User: What chemical problem does this site on deoxyribose-phosphate aldolase from Bacteroidota pose for a 75-residue minibinder?

Reply: The site is largely helical and mixes greasy and aromatic side chains with charged ones. A binder has to cover the nonpolar surface without stranding polar groups away from water. All structures and binding effects here are computed predictions, not laboratory measurements.

User: The target sequence is MAIKDGADEIDIVMPVGKFLQGDYEGVCDDIQELKATCGDKAMKVILETGDIVTASNIKKASLLSMYAGADYIKTSTGKEKVSATPEAAYVMCQAIKEYYDETGIQIGFKPAGGINTVMDAITYYTIVKEVLGEKWLTNKWLRLGTSRLANLLLSEIEGKEVKFF

The starting binder, our first incumbent, is MKDERRERLFDLAFDAINEFGEEAKEKSGVTEEEIRESFDKFYETEILKKGKDLTFAQELSFTASFAFNFIKALQ

Here is the predicted structure of the unmutated complex.
Amino acid sequence: MAIKDGADEIDIVMPVGKFLQGDYEGVCDDIQELKATCGDKAMKVILETGDIVTASNIKKASLLSMYAGADYIKTSTGKEKVSATPEAAYVMCQAIKEYYDETGIQIGFKPAGGINTVMDAITYYTIVKEVLGEKWLTNKWLRLGTSRLANLLLSEIEGKEVKFF
Amino acid sequence: MKDERRERLFDLAFDAINEFGEEAKEKSGVTEEEIRESFDKFYETEILKKGKDLTFAQELSFTASFAFNFIKALQ
Repeated sequence: MAIKDGADEIDIVMPVGKFLQGDYEGVCDDIQELKATCGDKAMKVILETGDIVTASNIKKASLLSMYAGADYIKTSTGKEKVSATPEAAYVMCQAIKEYYDETGIQIGFKPAGGINTVMDAITYYTIVKEVLGEKWLTNKWLRLGTSRLANLLLSEIEGKEVKFF
Repeated sequence: MKDERRERLFDLAFDAINEFGEEAKEKSGVTEEEIRESFDKFYETEILKKGKDLTFAQELSFTASFAFNFIKALQ
């Protein structure tokens, strides 16, 4: 289940098999158990949006993960080089907004799996700004991986520090 | 409804241009009015002409692409 133990953060993958079988209690139990082992480290729950596909499933998986203790939700493991999916990001942000409105708990967002250009960065910025607002537009709450080209372009315009890169 | 959507998407595009393209914008001397004129042409051709079945996420993606391409054209 857990993929990686980082210095301050731990990535885990949602139990996709249980989720697709409709075993939502099992999904929550697994995530809660892993959260209990994280200590004071943040836990990112990877939804594998490419495997669960539909907007309905993505929203449900997002909410289950957050209610089970996720500190961040993330689209994929980041092993793919293809473009990120704006539709998945939009739905995940809607879920984060709903969770925040209901609980007051702010959850971080990490789009992964193909963030390679400045255009990708602008796409996720735009989605996050529209759905979540300014409060998420910091490197704490919006985590972007960028290509070398995107970093070069952002350095050129860094008269305003871009905290997401 | 429709006017509200155009204005919302323009605000998002303009914010993105300012956030990611401020130096290019300053060097070019481009005005907000000129950005809006370009955006309005984009909106007519890419949002309205492509039909009523675009999802809002698709409209956001196209709007981000407009902002990116506008910044590139200024450089």

The first trial combines F20D, E23G and L60A. In binder helix 1, F20 packs against target I122, Y125 and I157, and E23 grazes I157. In helix 3, L60 lies against target Y90, T126, I127 and E130. How does predicted affinity change?

Reply: It falls sharply, and no reliable pose emerges. A charge facing nonpolar surface and a shortened side chain at 60 are both plausible causes, but this trial cannot separate the substitutions.

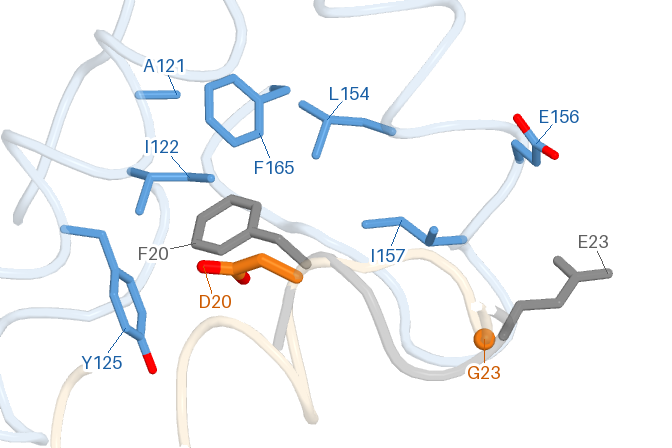
F20D and E23G overlaid on the incumbent's pose near target I122, Y125 and I157, with old side chains gray, new ones orange and target residues blue. In every panel, a dashed line is a polar contact in that particular model; some don't hold up in repeat predictions, and the text doesn't count them.

User: Could F20W alone, at that same patch, give a tighter hold?

Reply: No, a far looser hold is predicted, with no dependable placement. Tryptophan is still aromatic, so its larger ring system may simply not fit.

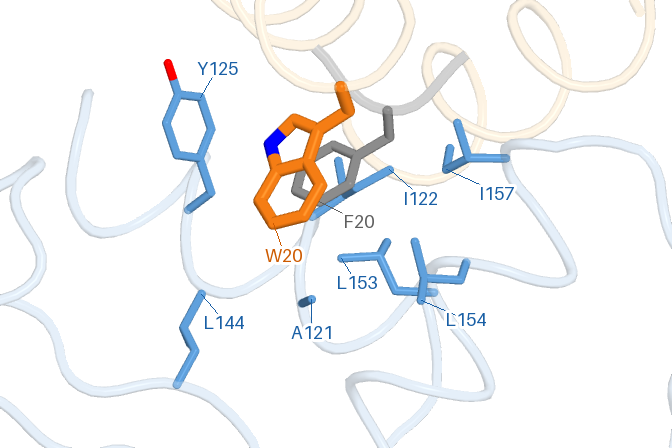
F20W beside target A121, I122, Y125 and I157.

User: Next come F20M, E23D and F68I. Binder F68, in helix 3, covers target V118, M119 and I122. Which way does affinity move?

Reply: Steeply downward in the prediction, leaving the pose uncertain. Methionine and isoleucine stay greasy but lack flat rings. That may matter, though no single substitution can be blamed.

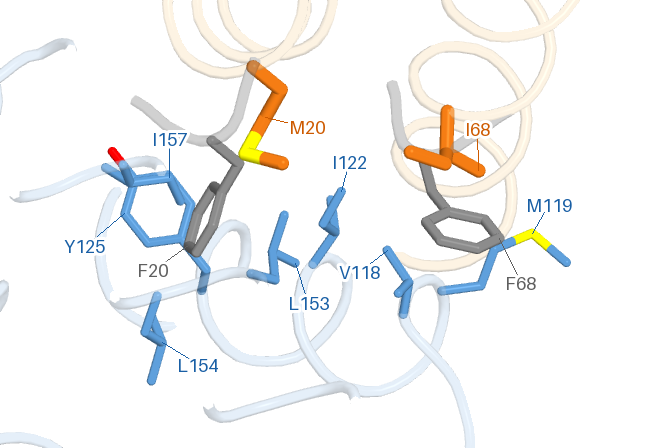
F20M and F68I near target V118, M119, I122 and Y125.

User: Would L60Q, replacing the leucine against target Y90, T126, I127 and E130, be expected to raise or lower binding?

Reply: Lower it, most likely. The glutamine hydrogen-bonds to target T126, E130 and the I127 backbone, but leaves Y90. The pose shifts, and binder A57 also loses Y90. The new bonds probably fail to repay the lost packing and the cost of stripping water from an amide.

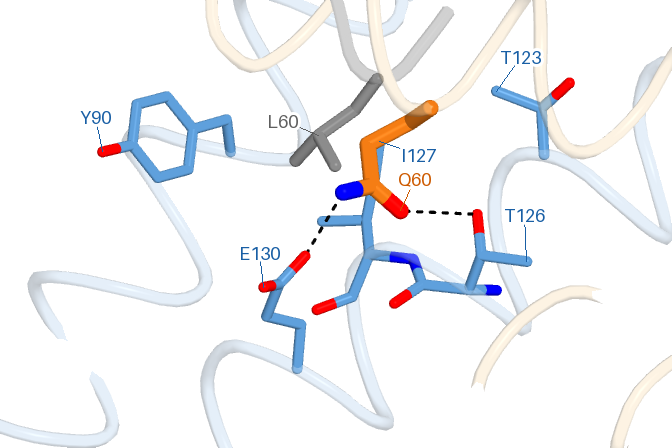
L60Q among target Y90, T126, I127 and E130.

User: Judge F20L, facing target I122, Y125 and I157: does binding drop?

Reply: Yes, predicted binding drops heavily, and the binder finds no convincing pose. Leucine is nonpolar too, which suggests that this spot needs a particular shape as well.

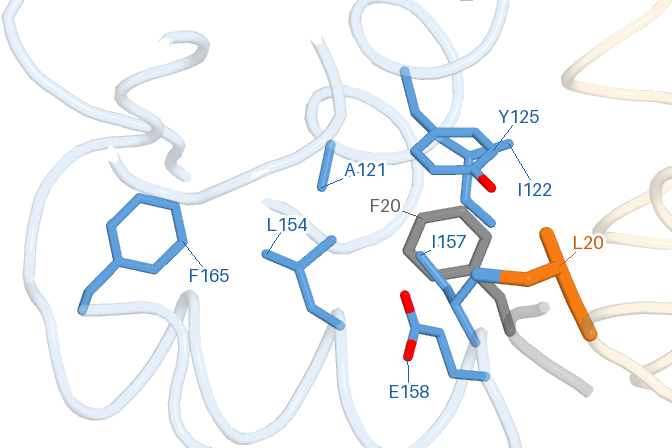
F20L near target I122, Y125 and I157.

User: In binder helix 1, R8 forms a salt bridge with target E130, and L12 rests on T126, K129 and E130. Any benefit from R8N and L12Y, together with F68T at the V118 patch?

Reply: None. The set is a large predicted liability, without a trustworthy pose. Asparagine cannot form the salt bridge, tyrosine adds bulk and threonine offers less surface, so the cause is ambiguous.

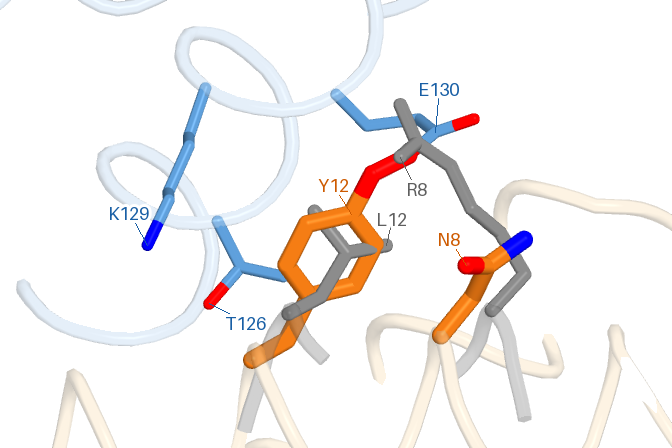
L12Y and R8N beside target T126, K129 and E130.

User: Binder G21 brushes target I157, Q58 brushes E87, and A64 in helix 3 sits against I122 and T123. Describe the affinity change from G21A, Q58L and A64E.

Reply: Predicted affinity falls a long way, and the placement is unreliable. I suspect the glutamate, which puts a long, charged side chain where a methyl group fits, but it is not tested alone.

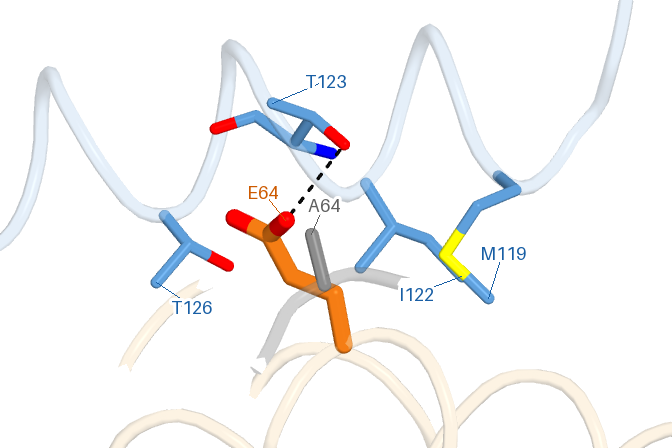
A64E facing target M119, I122, T123 and T126.

User: Could L12I, A57G and F68Y tighten the hold? Binder A57, in helix 3, meets target E87 and Y90, while L12 and F68 have their starting contacts.

Reply: No, the modelled hold is much looser. Binder I12 keeps only target E130, G57 barely reaches its neighbors, and binder D15 loses its salt bridge to K129. The tyrosine retains the old contacts and adds target I157, but that apparently cannot offset the losses.

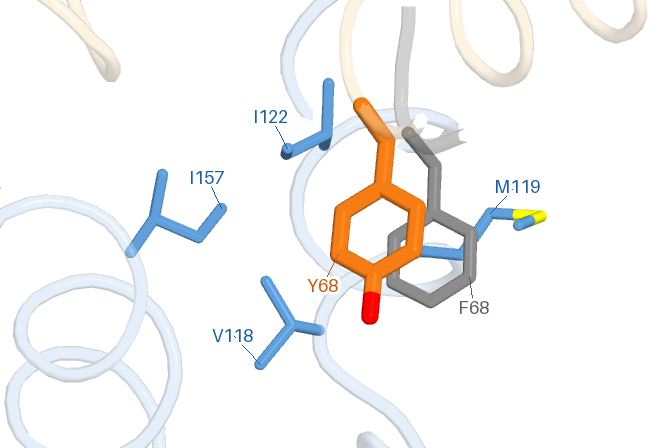
F68Y with target V118, M119, I122 and I157.

User: Binder F56, in helix 3, leans on target Y90 and E130. Which direction does affinity take with F56M?

Reply: Upward, by the prediction, so this variant becomes the incumbent. Methionine keeps target Y90 and lets go of E130. A flexible chain may settle against the tyrosine without crowding the carboxylate, though the contacts alone do not explain the gain.

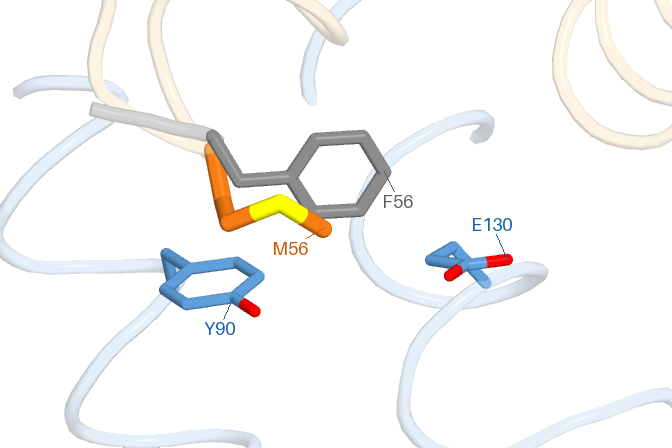
F56M beside target Y90 and E130.

User: In this incumbent, S61 of helix 3 only skims target P86 and T123. Should S61P raise or lower binding?

Reply: The expectation is lower binding. Proline packs against target P86, but binder A57 loses E87 and L60 loses T126. Lacking a backbone amide hydrogen, proline may distort the helix that carries them.

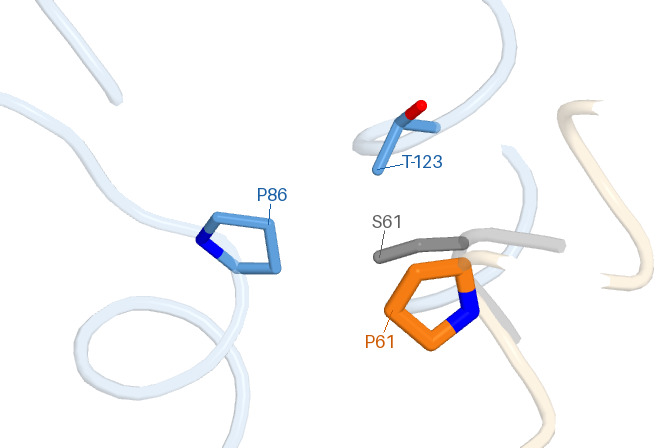
S61P near target P86 and T123.

User: Binder F20 now touches target A121, I122 and Y125, A57 touches P86, E87 and Y90, and L12 still meets T126, K129 and E130. Does binding drop with L12M, F20I and A57P?

Reply: Yes, it is predicted to drop severely, with no credible pose. Losing the ring at 20 would fit the earlier trials, but the proline or methionine could contribute.

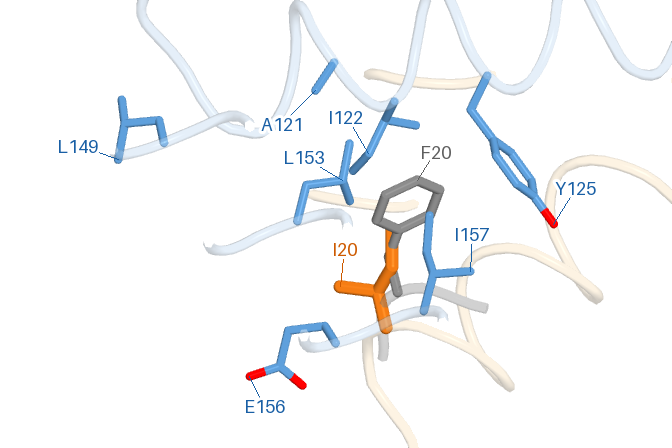
F20I near target A121, I122 and Y125.

User: Any binding benefit from F68N, replacing the ring over target V118, M119 and I122?

Reply: No predicted benefit, and no clear harm, so the incumbent stays. Asparagine loses target V118 but still touches M119 and I122. This position probably lies near the rim, where a polar group can keep some water.

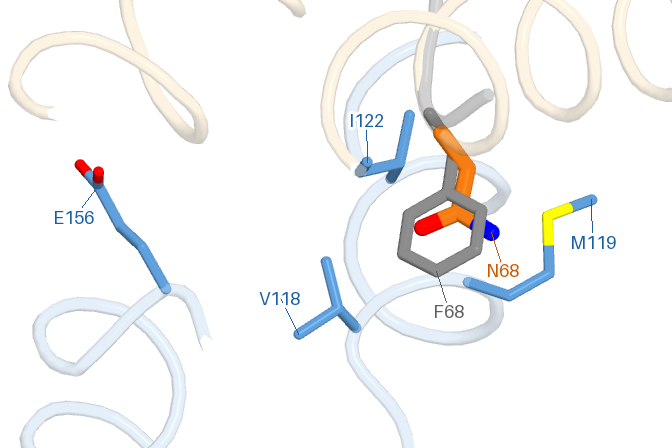
F68N with target V118, M119 and I122.

User: Binder D15, in helix 1, hydrogen-bonds to target Y125 and forms a salt bridge with K129, while sitting near the like-charged E134. What does D15E do to predicted affinity?

Reply: It falls. Glutamate still touches target K129 and remains near E134, but loses both the hydrogen bond and the salt bridge. The extra methylene seems to carry the carboxylate out of position.

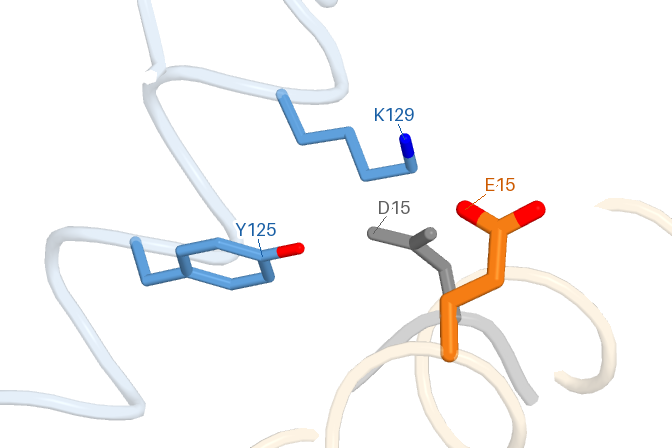
D15E beside target Y125 and K129.

User: Could F20A, against target A121, I122 and Y125, give a tighter hold?

Reply: No, the computed hold is far looser, and the pose is unresolved. A methyl group presumably leaves most of the ring's space empty.

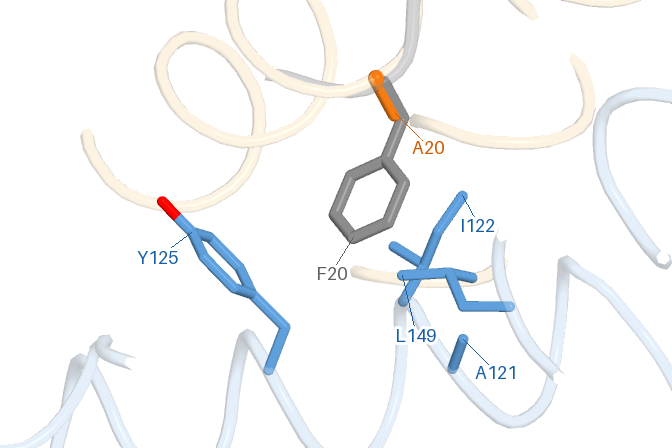
F20A overlaid on the incumbent's pose near target A121, I122 and Y125.

User: Where does affinity go with D15E, M56F and Q58V? The old residues meet target Y125 and K129, Y90, and marginally E87, respectively.

Reply: Far downward in the model. Binder E15 only packs against target K129, F56 regains E130, and V58 still hardly touches E87. D15E is unfavorable alone and M56F undoes an improvement, so their costs may add. The valine's share is unknown.

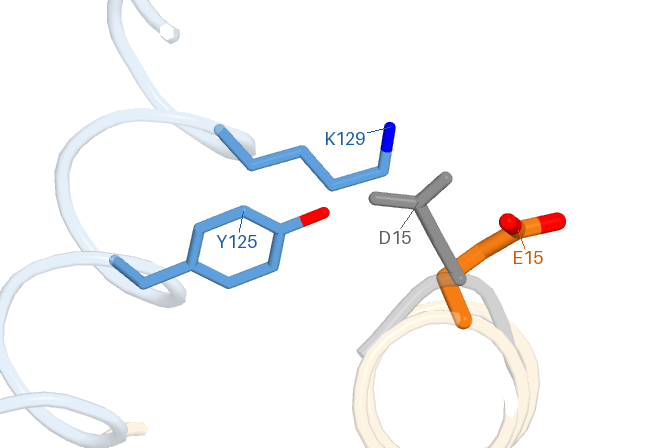
D15E near target Y125 and K129.

User: Would F14Y, D15S and E26R raise or lower binding? All are in helix 1, where F14 and E26 have no lasting target contact and D15 bonds to target Y125 and K129.

Reply: Raise it, the prediction says, and all three carry forward into the new incumbent. Serine keeps the hydrogen bond to target Y125 and touches K129, while binder A16 gains Y125. The salt bridge goes, but so does the like charge near E134, perhaps a worthwhile trade. Binder Y14 and R26 make no steady contact, yet could act indirectly, so serine cannot take sole credit.

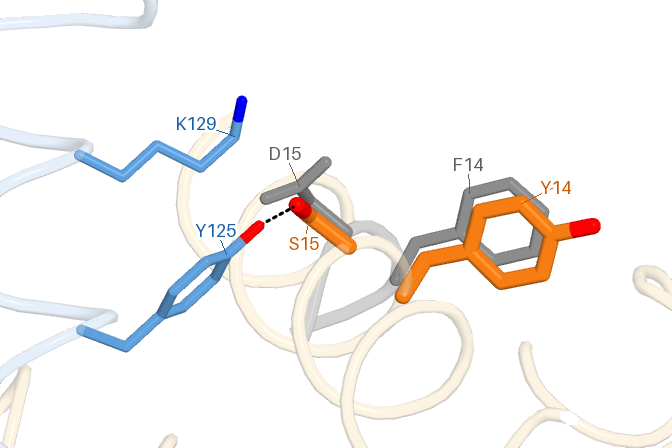
D15S and F14Y, with target Y125 and K129.

User: Binder A67, in helix 3, just grazes target I122. Judge A67T: does binding drop?

Reply: No, predicted binding holds about steady, and the alanine stays. Threonine packs against target I122, but that small addition may be offset by its weaker preference for helices.

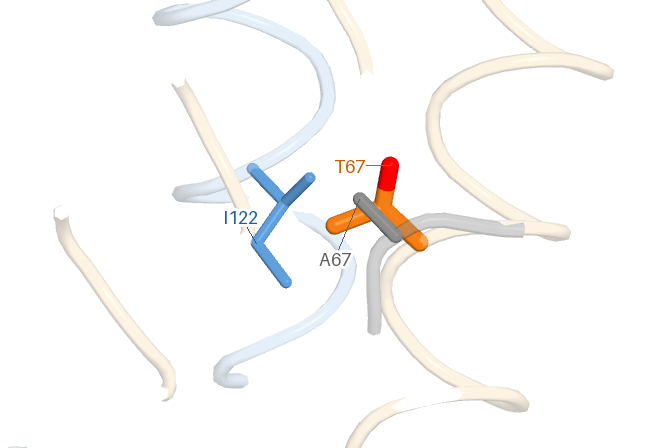
A67T beside target I122.

User: Any benefit from L60Y, where the leucine lies against target Y90, T126, I127 and E130?

Reply: Neither benefit nor harm is predicted, so it is not kept. Tyrosine preserves those contacts and hydrogen-bonds to target E130, while binder F20 gains K160. Unlike glutamine, it still covers Y90, which may explain why it is tolerated.

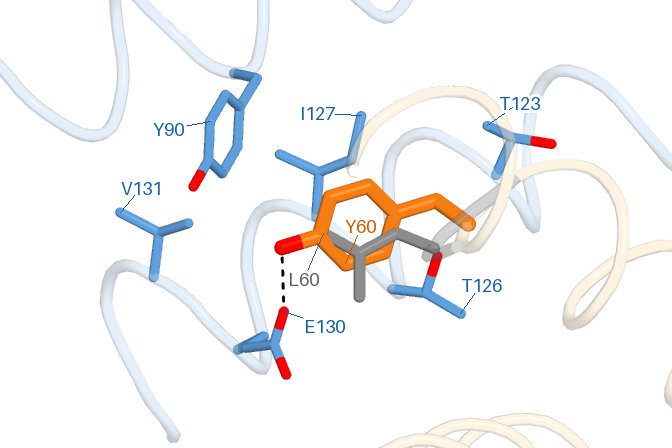
L60Y among target Y90, T126, I127 and E130.

User: Which design is best overall?

Reply: The one carrying F14Y, D15S, E26R and F56M. It is predicted to bind better than the start, with a confidently modelled interface.

Its sequence is MKDERRERLFDLAYSAINEFGEEAKRKSGVTEEEIRESFDKFYETEILKKGKDLTMAQELSFTASFAFNFIKALQ

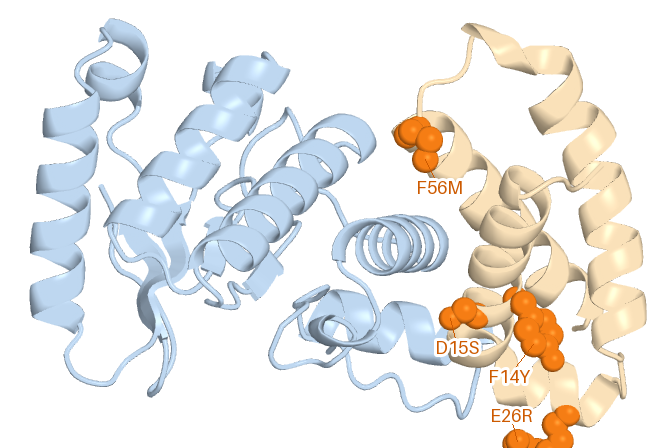
The final complex, with the target pale blue, the binder pale orange and side chains that differ from the start as orange spheres.

User: So what does this target want from a binder?

Reply: The predictions favor phenylalanine at binder position 20, against target I122 and Y125. Tryptophan, leucine and alanine each fare far worse alone, suggesting a close fit. At 60 they favor leucine or tyrosine spanning target Y90, T126, I127 and E130, and at 56 methionine over phenylalanine. At 15 they favor a short side chain that hydrogen-bonds to target Y125, with serine in the best design.

The best design also retains R8 paired with target E130, L12 against T126 and K129, and small alanines at 57 and 64, although these are only varied in combinations. Positions 67 and 68 look more forgiving, accepting threonine and asparagine respectively.

The predictions argue against replacing F20, lengthening 15 to glutamate, putting proline at 61, or trading nonpolar packing at 60 for glutamine's hydrogen bonds.